Student: The target is a homoserine kinase from Gammaproteobacteria: MATFTTFTEEALVRYLTMFRLGELTSFEAIEEGIENSNYFVSIDLHGVNTDYVLSIIEQLDLNDLPFFNQVLQHLFYYGLPVPAPKPTLDGMTTTLFCGKPTLLFPRLEGVHLEDVDETHCRAIGNALGDIHVTLATQDWYRANPYSPEWMETTLVDISSKVSADDLTMVNQITNDYETAQELSLPAGIVHGDLFRDNVLFENNEVSGILDFFHACNDFFVQDIAITINDWCREDATNISETRRTALIEGYSKKRELTEMELEHLPAFQTFSAARFALTRLISGDQGEYLKDPDEFLDLTRELVRQSQGS

The starting design is a 69-residue minibinder: MDMTNSEAKQRAKRMLEALRFYAEGYADVDEAEKKRYELAAQLYELVDKIDDEEFRKSVLEQVEAIVFG

Predicted starting complex, target first:
């Protein structure tokens, strides 16, 4: 049911006059993603070619766009490597194109890494800590949509897609996650989805951090757990302790973790693994999924096993 | 806690980019001016910590050109 908006070159040229960036030289659809219609856009100004990403908003909650724009602009202002939306000459960052809210982002340099090591894990930990402390001065608020209530409801909806054992396991995790919400842990604005495919590297340094459309108020330790579960996983279920240590070490240079955060971090890794398993389970129909739910179901089972064996 | 020299240089380059962004006059003139002066002050503080005099001089010259030129 994904909608993808198309348009003529003439329409795009007319739209781009709001920015006065130069002459359009090419554009092409980015066929990934179902929430936005994204295009690479290349513009020449006096012989210098600059690339942008045009994002036509299809399915995001439009009431949250000001929150996401504020987060990106703030991080950009303080020199973090994030794509701040380009304002029009009149200072507007959200515009209309093809009758839909539309943003123009710079295309950041670097490449996505398929394989990472301790150096990359330390770098992303440091960048995550930088994000958390840089945003901590702001009282902007967006509730985390992946609440215990969401997990409970979602688990009912997907109950026919999983085994009875997995259903029992995730139900217990959901109850534990609900209880964990009562903890007094450091909280603020988090990225919420800092997977390797949302990060660009150049010369072994983070050069781009993408996809802040999951940003919300949450415990910082939840964001660290999400990041560990992707960046520190060496195979389907094995979390590399050396990568995990490097990631935490990098993070700690920006914000020290509390004893309570360190104590609860394994539990938050389990909550995260179950949450991402659920989001993948709801993304498909009849056993065909956009991303494999078993990746995170297998991780969830192993994390639960490890918590019981200690 | 302390940035490496390389990390600080990269941060300074990105903050210069942000400073140029606010100098381009896209928004409320008073708000953009406030952000430019605040960012310039932060850049002065950051480059003072960088162990590279040529880099510091280059950054500060650019800040002055953007803010006062």

Where do they meet?

Tutor: The binder's first two helices cover the target's Phe76, Tyr77 and Tyr78 and the following loop, from Gly79 to Leu89. The target's charged Lys86, Asp130 and Lys254 border this patch. All structures and binding outcomes here are computed, and none has been measured. Each step makes replacements in the reference, the best binder so far.

Student: The first step puts glutamate in place of Met1, lysine in place of Arg14, phenylalanine in place of Tyr22 and histidine in place of Tyr26. In that order, the old residues graze the target's Lys253, contact Gly79 and Pro81, rest on Tyr77, and cover Pro87 and Leu89. Which binds more strongly, variant or reference?

Tutor: The reference, by a wide predicted margin. The variant has no reliable placement on the target. Several contacts may suffer together, so no single replacement can be blamed.

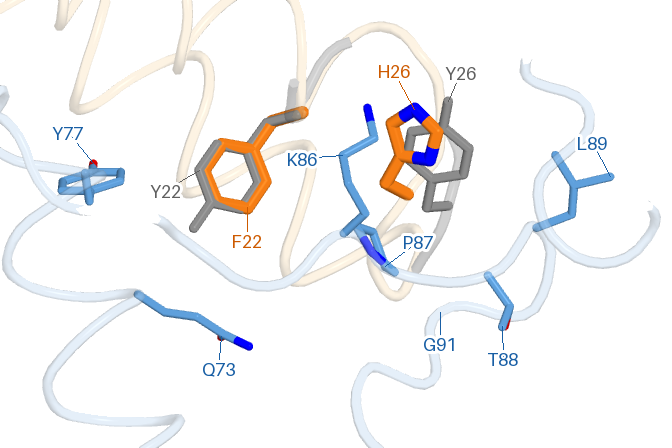
Histidine for Tyr26 and phenylalanine for Tyr22, overlaid on the reference pose near Tyr77, Pro87 and Leu89, with old side chains gray, new ones orange and target residues blue. The close-ups each come from a single predicted structure, whose polar contacts are dashed; the discussion ignores those that don't recur across predictions.

Student: Next come leucine in place of Arg14, which hydrogen-bonds to the target's Gly79 backbone, and phenylalanine in place of Leu39, which lies against its Tyr77. Would you expect the hold to loosen?

Tutor: Yes, it is predicted to loosen greatly, leaving the pose uncertain. Leucine's side chain cannot donate a hydrogen bond, and phenylalanine may crowd Tyr77.

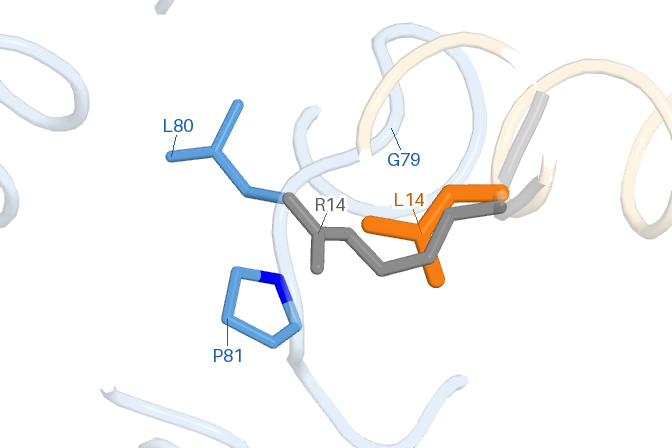
Leucine for Arg14, overlaid on the reference pose by the target's Gly79 and Pro81.

Student: Suppose the reference acquires arginine in place of Gln10, tryptophan in place of Phe21, aspartate in place of Ala41 and tyrosine in place of Phe68. Gln10 brushes the target's Glu205, Phe21 sits on Phe76 and Pro87, and the others have no lasting contact. Which way does binding move?

Tutor: Upward, the predictions say, so this becomes the reference. Trp21 keeps its partners and also reaches the target's Lys86 and Pro106, while Arg10 forms a salt bridge with Glu205. The broader ring and the charge pair could each help, but they aren't tested separately.

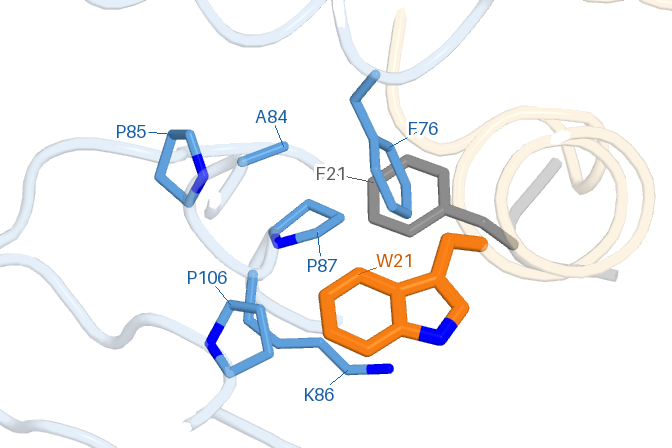
Tryptophan for Phe21 among the target's Phe76, Lys86, Pro87 and Pro106.

Student: Now take proline in place of Met15, valine in place of Ala18, phenylalanine in place of Trp21 and isoleucine in place of Glu38. Met15 and Glu38 contact the target's Tyr78, Ala18 its Phe76 and Tyr77, and Trp21 the patch just described. Does this variant bind more tightly?

Tutor: No, far less tightly in the prediction, with no dependable pose. Proline may distort the first helix, and branched valine may not fit where alanine does.

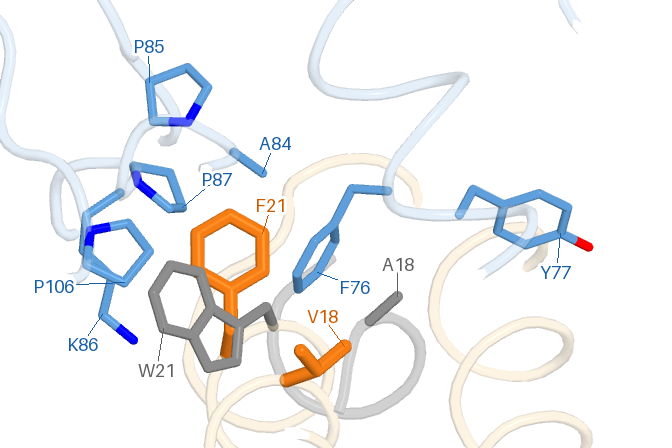
Phenylalanine for Trp21 and valine for Ala18 near the target's Phe76, Tyr77 and Pro87.

Student: How does the reference rank against glutamate in place of Ala18, glutamine in place of Tyr22 and tyrosine in place of Leu39? All the old residues touch the target's Tyr77; Ala18 also meets Phe76, and Tyr22 now meets Gln73.

Tutor: The reference is predicted to be much stronger, and the variant finds no convincing position. Pressing a charge against aromatic rings is probably costly, though the other replacements may contribute.

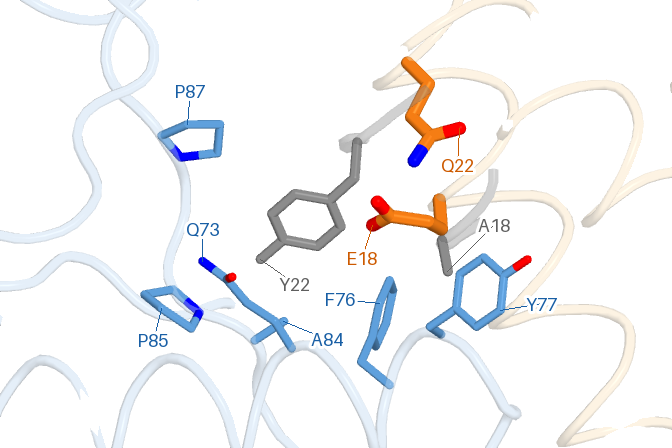
Glutamate for Ala18 and glutamine for Tyr22 beside the target's Gln73, Phe76 and Tyr77.

Student: Consider lysine in place of Arg11, aspartate in place of Glu17, phenylalanine in place of Tyr22 and tyrosine in place of Lys35. Arg11 bonds to the target's Tyr78 backbone and Asp130, Glu17 leans on Phe76, and the other two touch Tyr77. Does the grip slacken?

Tutor: Yes, the modelled grip weakens. Lys11 rests on the target's Gly79 but makes neither of those bonds. Asp17 loses Phe76, and Phe22 and Tyr35 touch just Tyr77. Arginine's forked tip may bridge partners that lysine cannot, although that is only one of the losses.

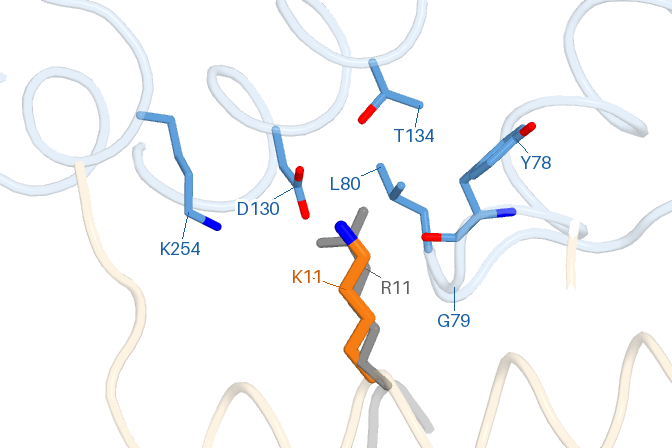
Lysine for Arg11 near the target's Tyr78, Gly79 and Asp130.

Student: Where does binding go with glutamate in place of Arg14, isoleucine in place of Tyr22, isoleucine in place of Glu38 and glutamine in place of Leu39? Arg14 holds the target's Gly79 and Pro81, Glu38 hydrogen-bonds to Tyr78, and the others flank Tyr77.

Tutor: Sharply downward, most likely, and no trustworthy pose emerges. Glutamate cannot donate arginine's hydrogen bond, and the packing around the target's tyrosines is probably disturbed too.

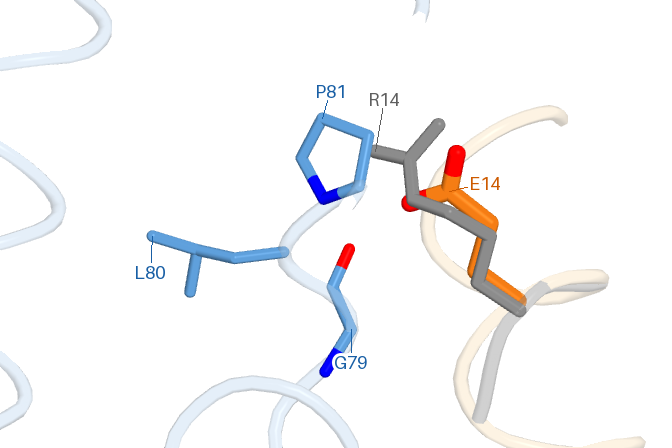
Glutamate for Arg14, overlaid on the reference pose next to the target's Gly79 and Pro81.

Student: Is binding tighter with just glutamine in place of Tyr22 and arginine in place of Leu39, both neighbours of the target's Tyr77?

Tutor: No, it is computed to be less tight. Both newcomers still touch Tyr77, but the binder's Lys35 lets go of it, and Glu38 loses its bond to Tyr78. Flexible polar chains presumably cover that ring less well than tyrosine and leucine do.

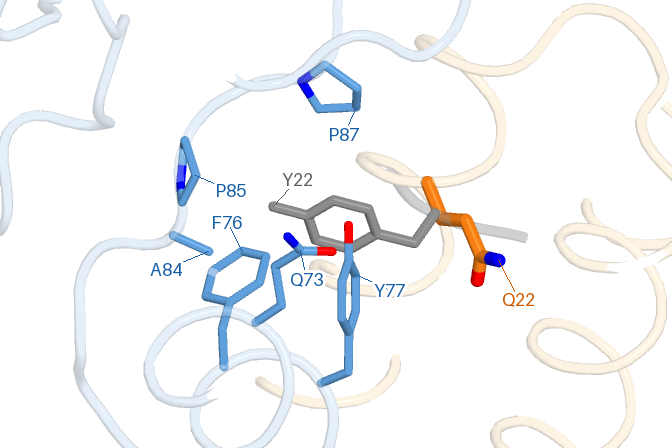
Glutamine for Tyr22 by the target's Gln73 and Tyr77.

Student: Rank the reference against leucine in place of Ala8, lysine in place of Glu33 and valine in place of Leu46. None of these positions touches the target consistently.

Tutor: The variant is predicted to be stronger and takes over as reference. The new residues make no steady contact either. Elsewhere, Met1 settles on the target's Lys253 and Glu7 loses its salt bridge to Lys254. The contacts don't explain the gain.

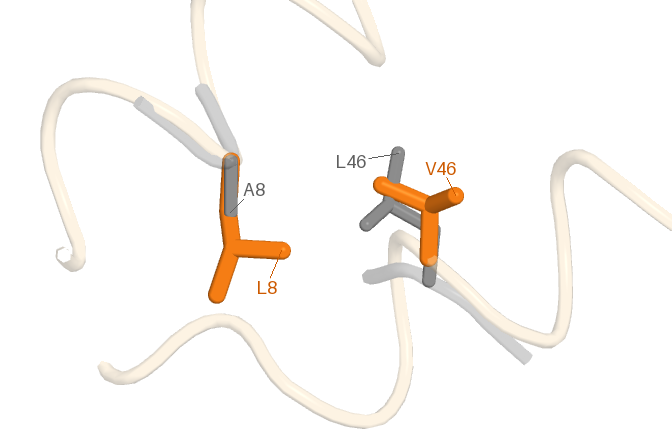
Leucine for Ala8 and valine for Leu46, with no target residue close enough to draw.

Student: Would glutamine in place of Asn5 and proline in place of Gln42 loosen the hold? Asn5 has no regular partner, and Gln42 lies against the target's Tyr78.

Tutor: No, the predicted hold tightens, and both are carried forward. Pro42 also lies against Tyr78, and Gln5 has no partner. Proline often disrupts helices, yet here its compact ring may suit the aromatic face. The unchanged contacts leave the cause open.

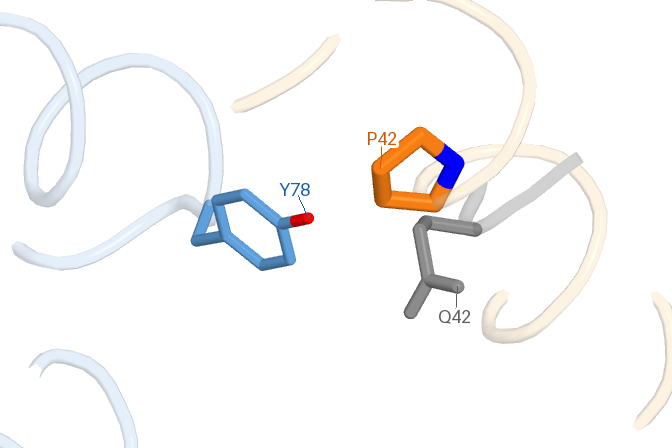
Proline for Gln42 against the target's Tyr78.

Student: What direction would binding take with only asparagine in place of Arg14, which contacts the target's Gly79 and Pro81?

Tutor: Downward, by the prediction. Asn14 keeps the packing and backbone hydrogen bond at Gly79 but loses Pro81. This lone replacement suggests that the bond is not enough, and that arginine's reach or charge matters too.

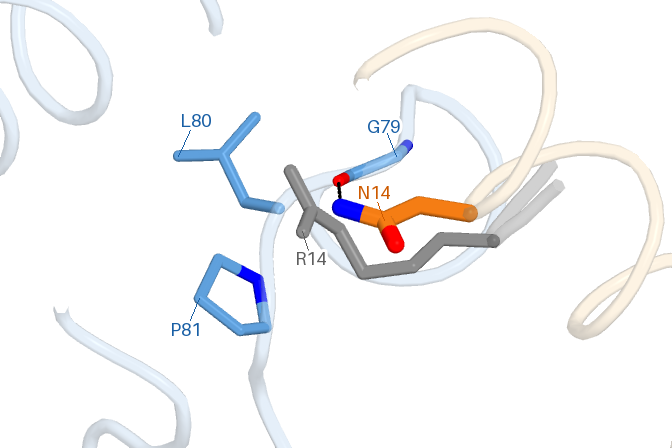
Asparagine for Arg14 beside the target's Gly79 and Pro81.

Student: Take glutamine in place of Arg10, methionine in place of Arg11 and tyrosine in place of Ala18. The arginines pair with the target's Glu205 and Asp130 respectively, and Ala18 nestles against Phe76 and Tyr77. Is that tighter?

Tutor: No, predicted binding is far weaker, without a credible pose. Neither salt bridge can form, and tyrosine is probably too bulky for alanine's space.

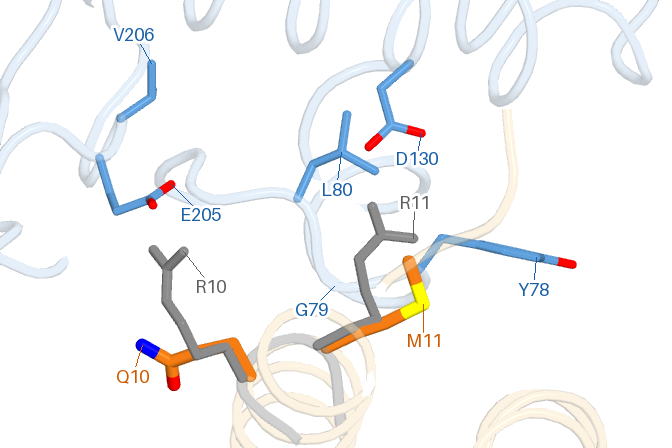
Methionine for Arg11 and glutamine for Arg10, overlaid on the reference pose near the target's Gly79, Asp130 and Glu205.

Student: Now compare lysine in place of Arg11, serine in place of Met15 and methionine in place of Pro42. All the old residues contact the target's Tyr78, and Arg11 also holds Gly79 and Asp130. Which design is stronger?

Tutor: The reference is expected to bind much more strongly, and the variant cannot be placed with confidence. Changing Tyr78's neighbours together may undo the fit around it.

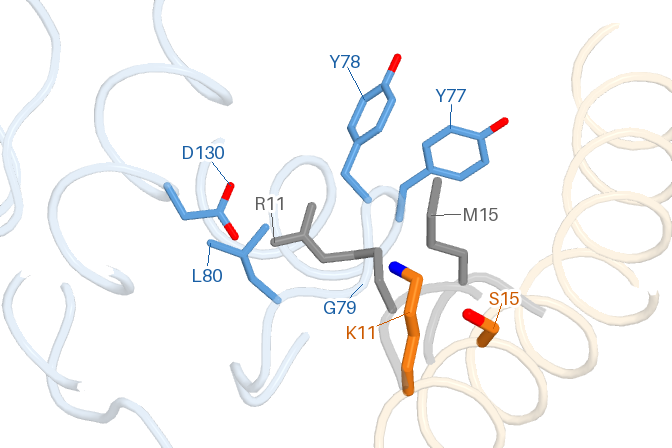
Lysine for Arg11 and serine for Met15 near the target's Tyr78, Gly79 and Asp130.

Student: Does the hold loosen with asparagine in place of Gly25, which only skims the target's Pro87, Thr88, Leu89 and Gly91?

Tutor: No, it is predicted to tighten greatly, making this the reference. Asn25 hydrogen-bonds to the target's Lys86 and packs against Pro87, apparently filling room that glycine leaves empty. The binder's Trp21 trades Pro106 for Ala84, and Asp28 pairs with the target's Arg20. Arg10's salt bridge and Arg11's hydrogen bond to Gly79 disappear. The gain belongs to this one replacement, though perhaps partly through those shifts.

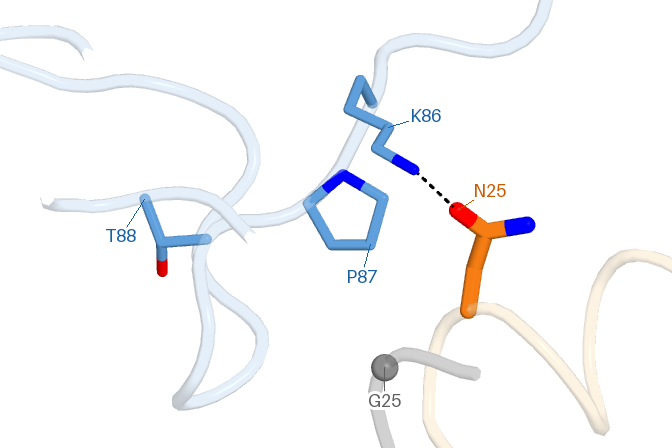
Asparagine for Gly25 next to the target's Lys86, Pro87 and Thr88.

Student: Which design is best overall?

Tutor: That last one, with a confidently modelled interface and predicted binding far above the start: MDMTQSELKRRAKRMLEALRWYAENYADVDEAKKKRYELADPLYEVVDKIDDEEFRKSVLEQVEAIVYG

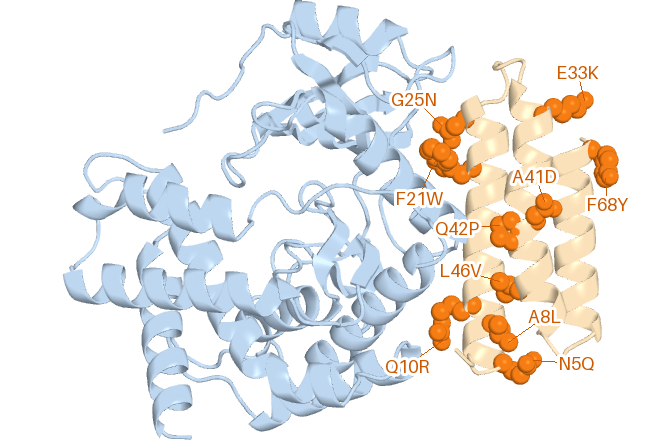
The final complex, with the target pale blue, the binder pale orange and side chains that differ from the start as orange spheres.

Student: So what does this target want from a binder?

Tutor: The predictions favor close, largely nonpolar cover for its Phe76, Tyr77 and Tyr78, supplied by the binder's Met15, small Ala18, Tyr22, Leu39 and Pro42. Along the target's Lys86 and Pro87, they favor a broad ring at binder position 21 and asparagine at 25, with Tyr26 alongside. They also favor arginine at 11, bridging the target's Tyr78 backbone and Asp130, and at 14, over Gly79.

They disfavor replacing those arginines, adding bulk or charge at 18, proline at 15, and polar substitutes at 22 and 39. Only positions 14 and 25 are tested alone, so the other preferences are less certain.